The target is a GyrI-like domain-containing protein from Bacillota.

Target sequence: MESGKYLTFLIPHTTDAVQTAWKMCFSELEKLGYLFDKSRPIMERYRKTFVDRHYCELCVPILQFGFELLS

Starting antibody Fv, with the heavy chain (HC) and light chain (LC) each numbered sequentially: VH: QVQLQESGPGLVAPSQSLSITCTVSGFSLTSDEVNWVRQPPGKGLEWLGMINSDGKTSYNSALKSRLSISKDNSKSQVFLKMNSLHTDDTARYYCARETLVRFDYWGQGTTLTVSS VL: DIVLTQSPASLSASVGETVTITCRASGNVHYVLAWYQQKQGKSPQLLVYYADNLADGVPSRFSGSGSGTQYSLKINSLQPEDFGSYYCQHDLRLPSTFGGGTKLEIK

Structure prediction before any mutation:
């Protein structure tokens, strides 16, 4: 996982929930005003702490300056 | 309204260098990314590279050694430079704005002819 | 690099017909697939992004679909102004790549 800022989605550890998160993540970034950093990959992360509770993460890399309003 | 406009030399001899300027309006280069795409006559679209809002660049791997993209945020300009031109670099060159993985606005393009 | 294979490369159809253009990716692009229309002599124009979202001002007769490595653009009730070339593009990761194009000719 490359260093930098990420927007991380905690999602149920199911095929359907993971696919839905992939489909919706860019609209969520747009709502929150973040810019996507294409130089780093979007990653599915399976940390034991979350997987033991039936969750996983979708980590979407963002640019540090994604808060600026477009006019 | 968002607009992009390319300007370049039109005709260049082989082995020389290309410099094309993309002038943008209606958005800030600190907020959105700009991509360069070319299209040889009668052929498809080829991605050349991009510059993001932070000024980081990435290039088409086949052309990387000859390409340089830069920008001047205060002048709303993005620059494409290409060295060691060949006749097969003859194409229409476009700049396009990217917002969240979509190229939503394109310039009209400028034609480069590399004569020989 | 992800390679996009469009089919067909060219297509001839009559006004009023329904046509489908496909785009197959060499690796999963996770819905980050756009479609562009290019009329002869003009710049490309965004039609569809995120696989199935219509860009502003695009007629509802256009629709996109797909997931994973298989994506499609469908044009219902073909109109004369739909003549031109169509390109798919992935932009999930660098380098971004375009499909080879589909030339749509009206009979």
């Amino acid at each position: 996982m490359e260093s930098g800022k990420y927007l991380t989605f905690l999602i149920p550890h199911t095929t359907d929930a993971v696919q839905t998160a992939w489909k919706m993540c860019f609209s969520e970034l747009e709502k929150l005003g973040y810019l996507f950093d294409k130089s780093r990959p979007i990653m599915e992360r399976y940390r034991k702490t979350f997987v033991d509770r039936h969750y996983c993460e979708l980590c979407v890399p963002i640019l540090q300056f994604g808060f600026e309003l477009l006019s | 309204q968002v607009q992009l406009q390319e300007s370049g030399p039109g005709l260049v001899a082989p082995s020389q260098s290309l410099s094309i300027t993309c002038t943008v309006s209606g958005f800030s280069l600190t907020s959105d990314e700009v991509n360069w795409v070319r299209q040889p006559p009668g052929k498809g679209l080829e991605w050349l590279g991009m510059i993001n809002s932070d000024g980081k660049t990435s290039y088409n791997s086949a052309l990387k050694s000859r390409l340089s993209i830069s920008k001047d945020n205060s002048k709303s300009q993005v620059f494409l430079k290409m060295n060691s031109l060949h006749t097969d670099d003859t194409a229409r060159y476009y700049c396009a704005r990217e917002t969240l993985v979509r190229f939503d606005y394109w310039g009209q393009g400028t034609t480069l002819t590399v004569s020989s | 690099d992800i390679v996009l294979t469009q089919s067909p490369a060219s297509l001839s159809a009559s006004v009023g017909e329904t046509v489908t253009i496909t785009c197959r990716a060499s690796g999963n692009v996770h819905y980050v697939l756009a479609w562009y229309q290019q009329k002869q002599g003009k710049s490309p124009q965004l039609l569809v992004y995120y696989a199935d979202n219509l860009a502003d001002g695009v007629p509802s007769r256009f629709s996109g679909s797909g997931s994973g490595t298989q994506y499609s653009l469908k044009i219902n009730s073909l109109q004369p102004e739909d003549f031109g070339s169509y390109y798919c593009q992935h932009d999930l990761r660098l380098p971004s790549t375009f499909g080879g194009g589909t030339k749509l000719e009206i009979k």

All structures and effects on binding described here came from computational prediction, not from experiment.

## Round 1: HC Ser31 and Ser53

The first round put threonine in place of HC Ser31 in CDR-H1 and alanine in place of HC Ser53 in CDR-H2. Both serines grazed target Leu35, and Ser53 also brushed target Leu63.

Predicted binding was essentially unchanged, and the starting design remained the running best. The new residues made the same faint contacts, suggesting that these small side chains contributed little.

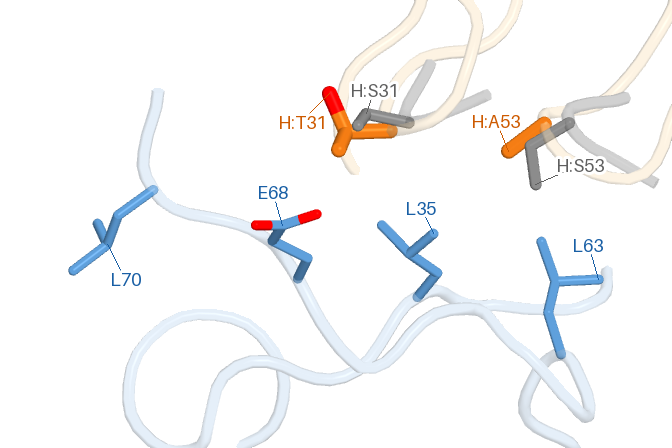
Threonine in place of HC Ser31 and alanine in place of HC Ser53 near target Leu35 and Leu63, with old side chains gray, new ones orange and target residues blue. Throughout, dashed lines are the polar contacts of just the one model drawn; the description keeps to bonds found in a majority of the models.

## Round 2: HC Asn35

Phenylalanine was tried in place of HC Asn35, a CDR-H1 residue in marginal contact with target Lys38.

The variant was predicted to bind worse and was set aside. It could not be placed reliably on the target, so its contacts offered no explanation, although a large ring may have been hard to fit near the lysine.

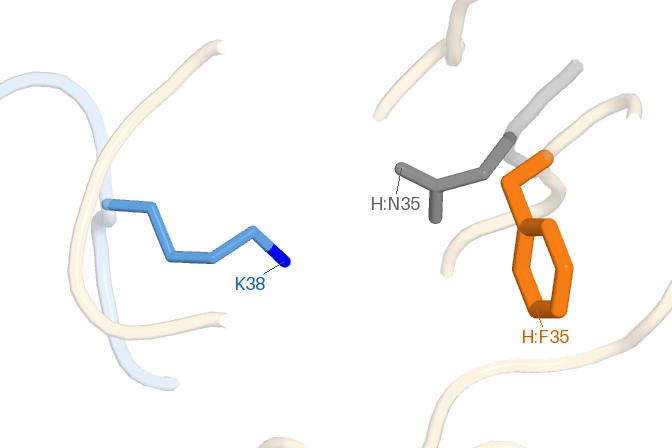
Phenylalanine in place of HC Asn35, with target Lys38.

## Round 3: HC Asp54 and Thr99

This round combined glutamate in place of HC Asp54 in CDR-H2 with tyrosine in place of HC Thr99 in CDR-H3. The aspartate just reached target Leu63 and Phe65, while the threonine had no consistent partner.

The modelled interaction got stronger, and both replacements entered the running best. HC Glu54 lay against target Leu63 and hydrogen-bonded to the backbone of target Gln64, while HC Tyr99 rested on target Glu30. The longer side chains probably bridged gaps, but their separate contributions were not established.

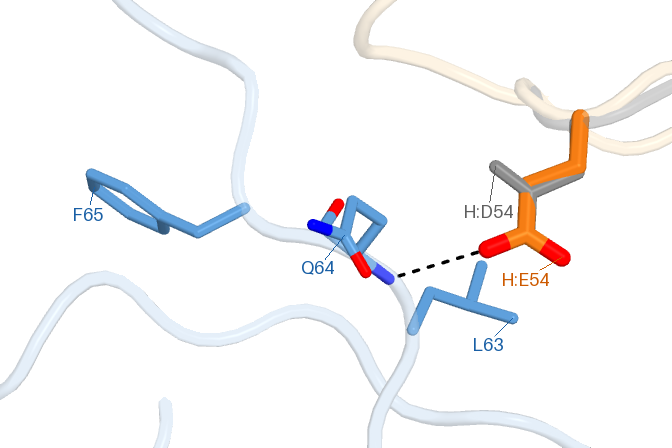
Glutamate in place of HC Asp54, with target Leu63, Gln64 and Phe65.

## Round 4: HC Ser28 and LC Tyr31

Glycine went in place of HC Ser28 in CDR-H1, and tryptophan in place of LC Tyr31 in CDR-L1. The serine made no lasting target contact, whereas the tyrosine leaned on target Trp22 and Lys23.

The pair left predicted binding about the same and was not kept. The glycine found no partner, and the tryptophan added target Gln19 to the tyrosine's contacts. Covering more of this helix apparently offered little.

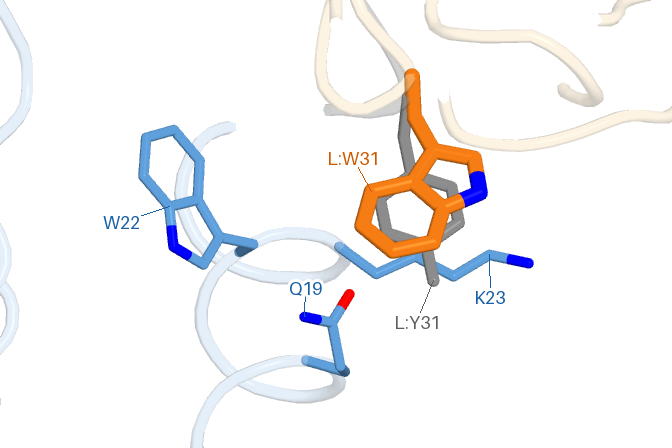
Tryptophan in place of LC Tyr31, with target Gln19, Trp22 and Lys23.

## Round 5: LC Tyr31 and Leu94

Next came phenylalanine in place of LC Tyr31 and isoleucine in place of LC Leu94. The tyrosine sat against target Trp22 and Lys23, and the leucine, in CDR-L3, against target Lys38 and Ser39.

This design was a better predicted binder and became the running best. LC Phe31 kept both ring contacts without a hydroxyl, and LC Ile94 retained target Lys38 but not Ser39. A subtle improvement in fit was plausible, though this round alone could not locate it.

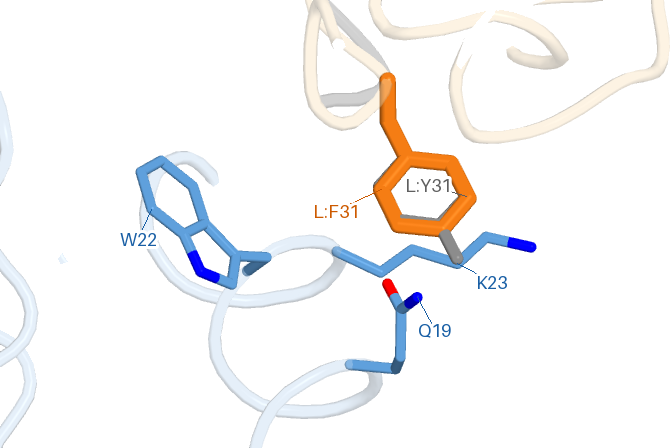
Phenylalanine in place of LC Tyr31, with target Gln19, Trp22 and Lys23.

## Round 6: LC Arg93

Threonine was put in place of LC Arg93, a CDR-L3 residue that only skimmed target Lys38.

Predicted binding was reduced, so arginine stayed. The threonine had no persistent target contact. Losing so faint a contact hardly explained the result, and the arginine may instead have helped shape its loop.

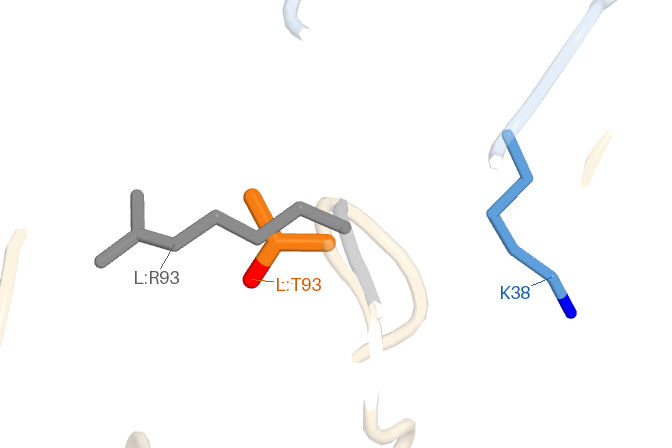
Threonine in place of LC Arg93, with target Lys38.

## Round 7: HC Glu33 and LC Phe31

Tryptophan in place of HC Glu33 was paired with aspartate in place of LC Phe31. The glutamate, in CDR-H1, lightly touched target Phe36 and Leu63, and the phenylalanine lay against target Trp22 and Lys23.

The variant was a far poorer predicted binder and was dropped. No dependable bound arrangement emerged. Tryptophan may have crowded the interface, or the small, charged aspartate may have been ill suited to a surface previously covered by a ring. The two effects could not be separated.

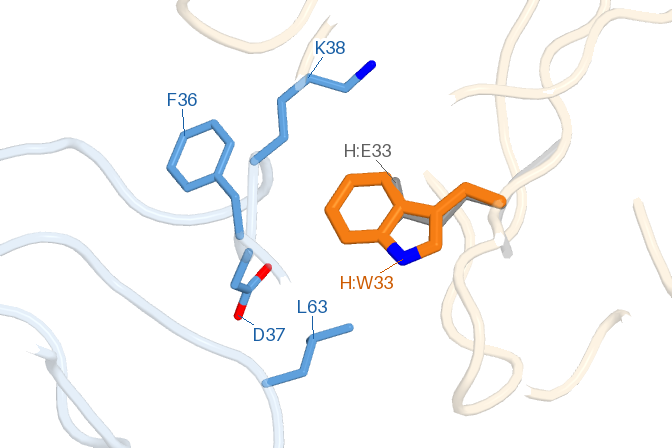
Tryptophan in place of HC Glu33, with target Phe36, Asp37, Lys38 and Leu63.

## Round 8: LC Asp91

Phenylalanine was introduced in place of LC Asp91 in CDR-L3. The aspartate lay alongside target Lys38 and formed a salt bridge with it.

The modelled interaction got much weaker, and aspartate was retained. The ring made only glancing contact with target Phe36 and Lys38, while HC Glu98 gained close contact with the lysine. A bulky nonpolar group probably fitted poorly here and offered the charged lysine no polar partner.

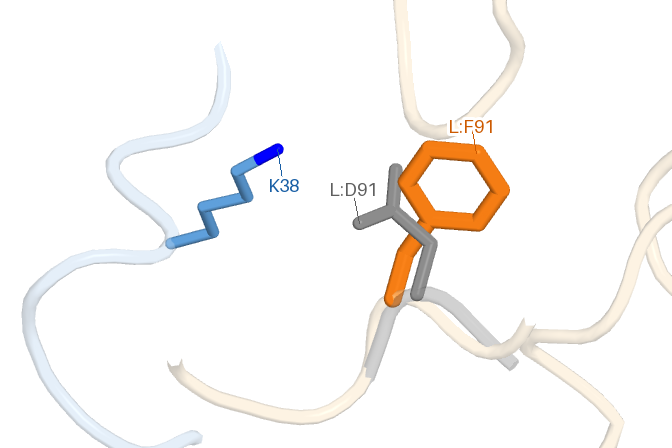
Phenylalanine in place of LC Asp91, with target Lys38.

## Round 9: LC Ile94

Leucine returned in place of LC Ile94, which rested against target Lys38.

The reversal was predicted to diminish binding, so isoleucine remained. Leucine met the same lysine, leaving the difference unexplained by contacts. Isoleucine branches closer to the backbone and may have fitted better or steadied the loop. This single replacement supported a role for it in the gain of round 5.

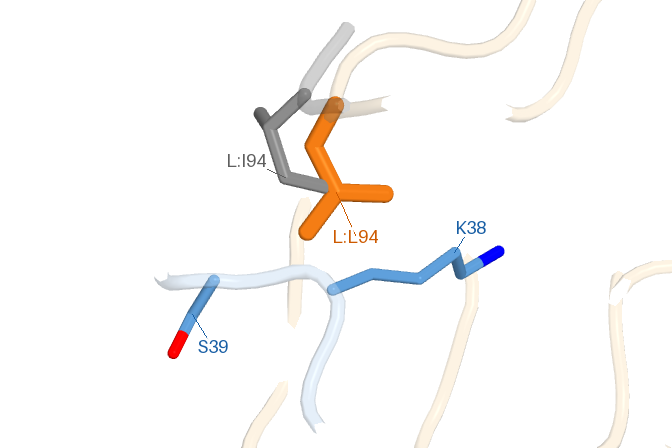
Leucine in place of LC Ile94, with target Lys38 and Ser39.

## Round 10: LC Phe31

Tryptophan was tested alone in place of LC Phe31, whose ring met target Trp22 and Lys23.

Predicted binding held about level, and phenylalanine stayed. As in round 4, tryptophan preserved both contacts and extended to target Gln19. The site seemed to accept different aromatic rings without rewarding extra size.

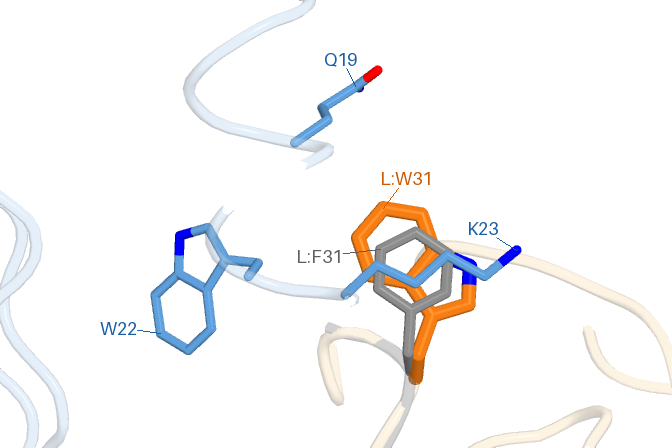
Tryptophan in place of LC Phe31, with target Gln19, Trp22 and Lys23.

## Round 11: LC Tyr50

Arginine went in place of LC Tyr50, a CDR-L2 residue lying against target Phe26.

Predicted binding was improved, and the replacement joined the running best. Arginine kept the contact with target Phe26, and elsewhere HC Glu54 settled against target Phe65 and hydrogen-bonded to its backbone. A positive guanidinium group can attract the face of an aromatic ring, so a cation–π interaction was one possible cause. The added HC contacts were another.

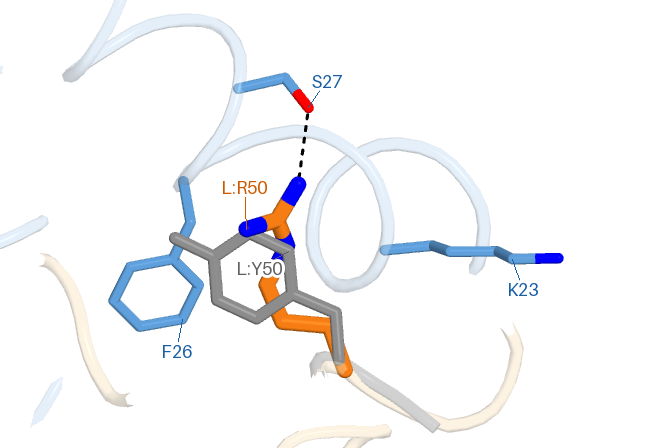
Arginine in place of LC Tyr50, with target Lys23, Phe26 and Ser27.

## Round 12: HC Lys56

This round put arginine in place of HC Lys56 in CDR-H2. The lysine sat against target Ser39 and hydrogen-bonded to it.

The variant was predicted to bind about equally well and was not adopted. Arginine kept the hydrogen bond and formed a salt bridge with target Asp37, but lost the close packing with Ser39. That loss, or the cost of removing water from the charges, may have offset the new bridge.

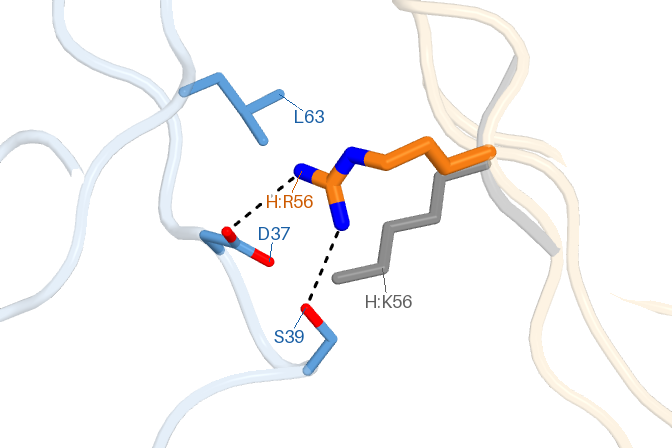
Arginine in place of HC Lys56, with target Asp37, Ser39 and Leu63.

## Round 13: HC Glu33 and LC Asp91

Aspartate in place of HC Glu33 accompanied threonine in place of LC Asp91. HC Glu33 grazed target Phe36 and Leu63, and LC Asp91 held a salt bridge with target Lys38.

The modelled interaction was about as strong as before, and the running best stood. HC Asp33 had no regular contact, while LC Thr91 made a backbone hydrogen bond to target Lys38. HC Glu54 lost target Phe65, and HC Tyr99 lost a contact with target Leu35. The salt bridge at LC position 91 thus appeared dispensable in this pairing, perhaps because a small residue still allowed a polar contact.

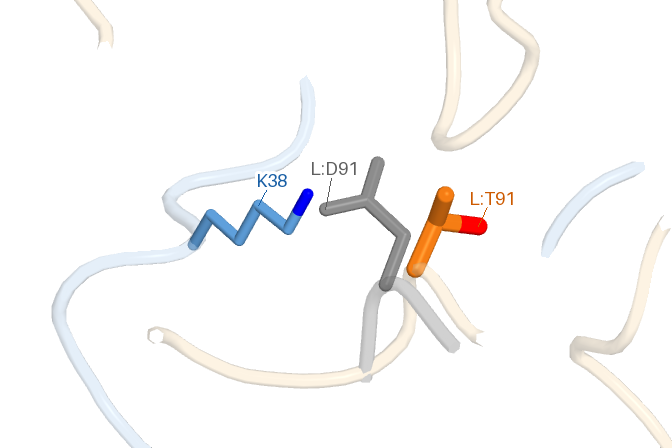
Threonine in place of LC Asp91, with target Lys38.

## Round 14: HC Ser58 and Val101

Arginine was tried in place of HC Ser58 in CDR-H2, with leucine in place of HC Val101 in CDR-H3. The serine brushed target Ser39, and the valine nestled against target Phe26 and Phe36.

Predicted binding was greatly reduced, and neither replacement was kept. The arginine met target Ser39 and hydrogen-bonded to its backbone. The leucine added target Lys38, which also gained contacts with HC Asn35 and Glu98. However, HC Lys56 came close to the like-charged target Arg40, HC Glu54 lost its hydrogen bond to target Phe65, and HC Tyr99 left target Glu30 and Leu35. Added bulk at either site may have shifted the interface unfavorably.

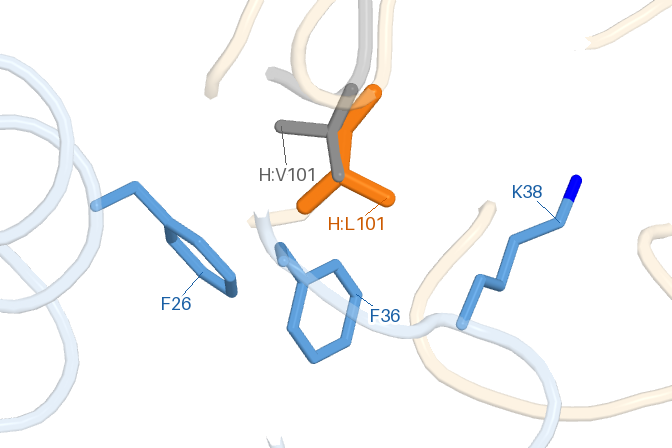
Leucine in place of HC Val101, with target Phe26, Phe36 and Lys38.

## Round 15: HC Ser53 and Phe103

Alanine again went in place of HC Ser53, now with tyrosine in place of HC Phe103 in CDR-H3. The serine only just reached target Leu35 and Leu63, as the phenylalanine did target Lys38.

No appreciable change in predicted binding followed, and the running best was retained. Both new residues kept the same slight contacts, so removing one hydroxyl and adding another apparently mattered little.

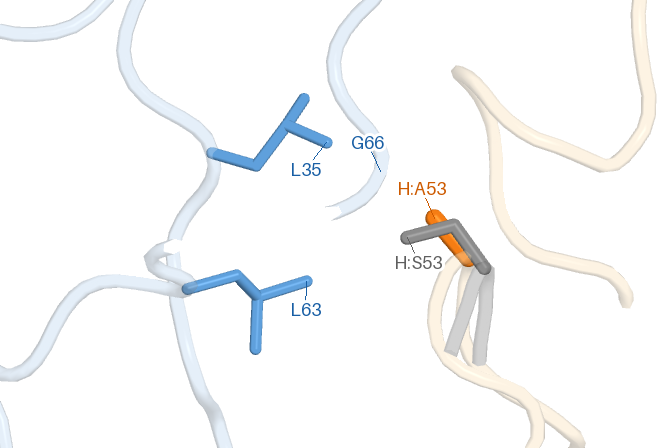
Alanine in place of HC Ser53, with target Leu35, Leu63 and Gly66.

## Round 16: HC Glu33 and Asn52

Proline in place of HC Glu33 was combined with isoleucine in place of HC Asn52 in CDR-H2. Both original residues skimmed target Leu63, and the glutamate also grazed target Phe36.

This design was predicted to bind much worse and was discarded. Both new residues pressed against target Leu63, and hydrogen bonds linked HC Asn35 to target Lys38 and HC Tyr99 to target Glu30. HC Glu54, however, lost its hold on target Phe65. That loss had been tolerated in round 13, so the contacts did not fully explain the decline. Either replacement may have distorted its loop.

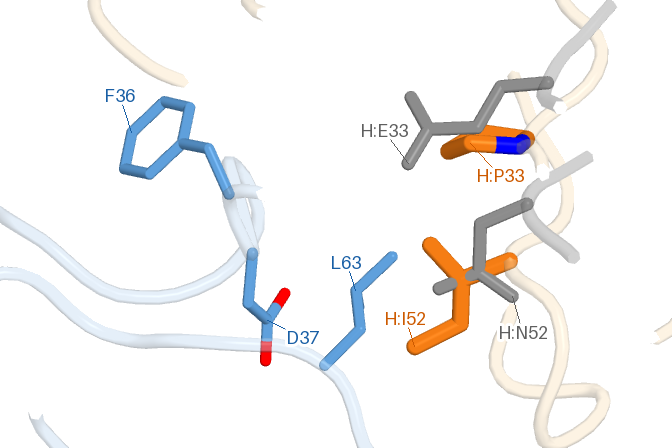
Isoleucine in place of HC Asn52 and proline in place of HC Glu33, with target Phe36, Asp37 and Leu63.

## The resulting design

The best design overall came from round 11 and was a far better predicted binder than the start. It carried HC Glu54 and Tyr99 with LC Phe31, Arg50 and Ile94, and its interface was modelled with confidence.

Final sequence: VH: QVQLQESGPGLVAPSQSLSITCTVSGFSLTSDEVNWVRQPPGKGLEWLGMINSEGKTSYNSALKSRLSISKDNSKSQVFLKMNSLHTDDTARYYCAREYLVRFDYWGQGTTLTVSS VL: DIVLTQSPASLSASVGETVTITCRASGNVHFVLAWYQQKQGKSPQLLVYRADNLADGVPSRFSGSGSGTQYSLKINSLQPEDFGSYYCQHDLRIPSTFGGGTKLEIK

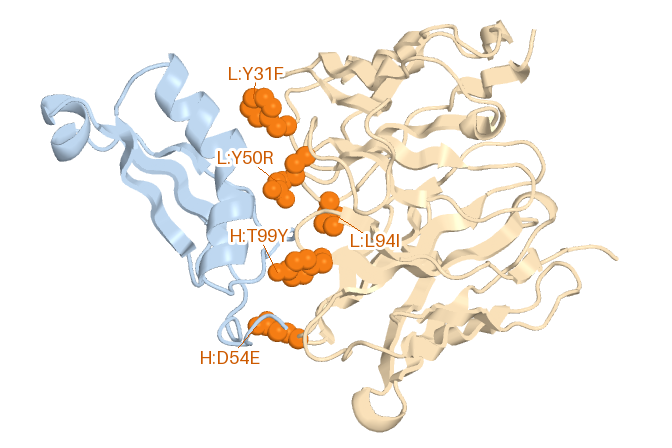
The final complex, with the target pale blue, the binder pale orange and side chains that differ from the start as orange spheres.

Along the target's helix, the predictions favored an aromatic ring at LC position 31, beside LC His30, to cover target Trp22. Target Phe26 was met by compact valines at LC 32 and HC 101, and by arginine in preference to tyrosine at LC 50. HC Tyr99 and Leu100 covered target Glu30 and Leu35, while salt bridges joined LC Asp52 to target Lys23 and HC Arg102 to target Glu30.

In the target's loops, the favored design surrounded Lys38 with acidic HC Glu98 and LC Asp91 and nonpolar HC Met50 and LC Ile94, the last preferred over leucine. HC Glu54 reached the backbone of target Gln64 and Phe65, and either lysine or arginine at HC 56 hydrogen-bonded to target Ser39.

The predictions argued against phenylalanine at HC 35 or LC 91, both near target Lys38, and against threonine at LC 93. They also disfavored, as pairs, HC Trp33 with LC Asp31, HC Arg58 with HC Leu101, and HC Pro33 with HC Ile52. Overall, they favored side chains that fitted the existing interface, since extra contacts alone did not ensure better predicted binding.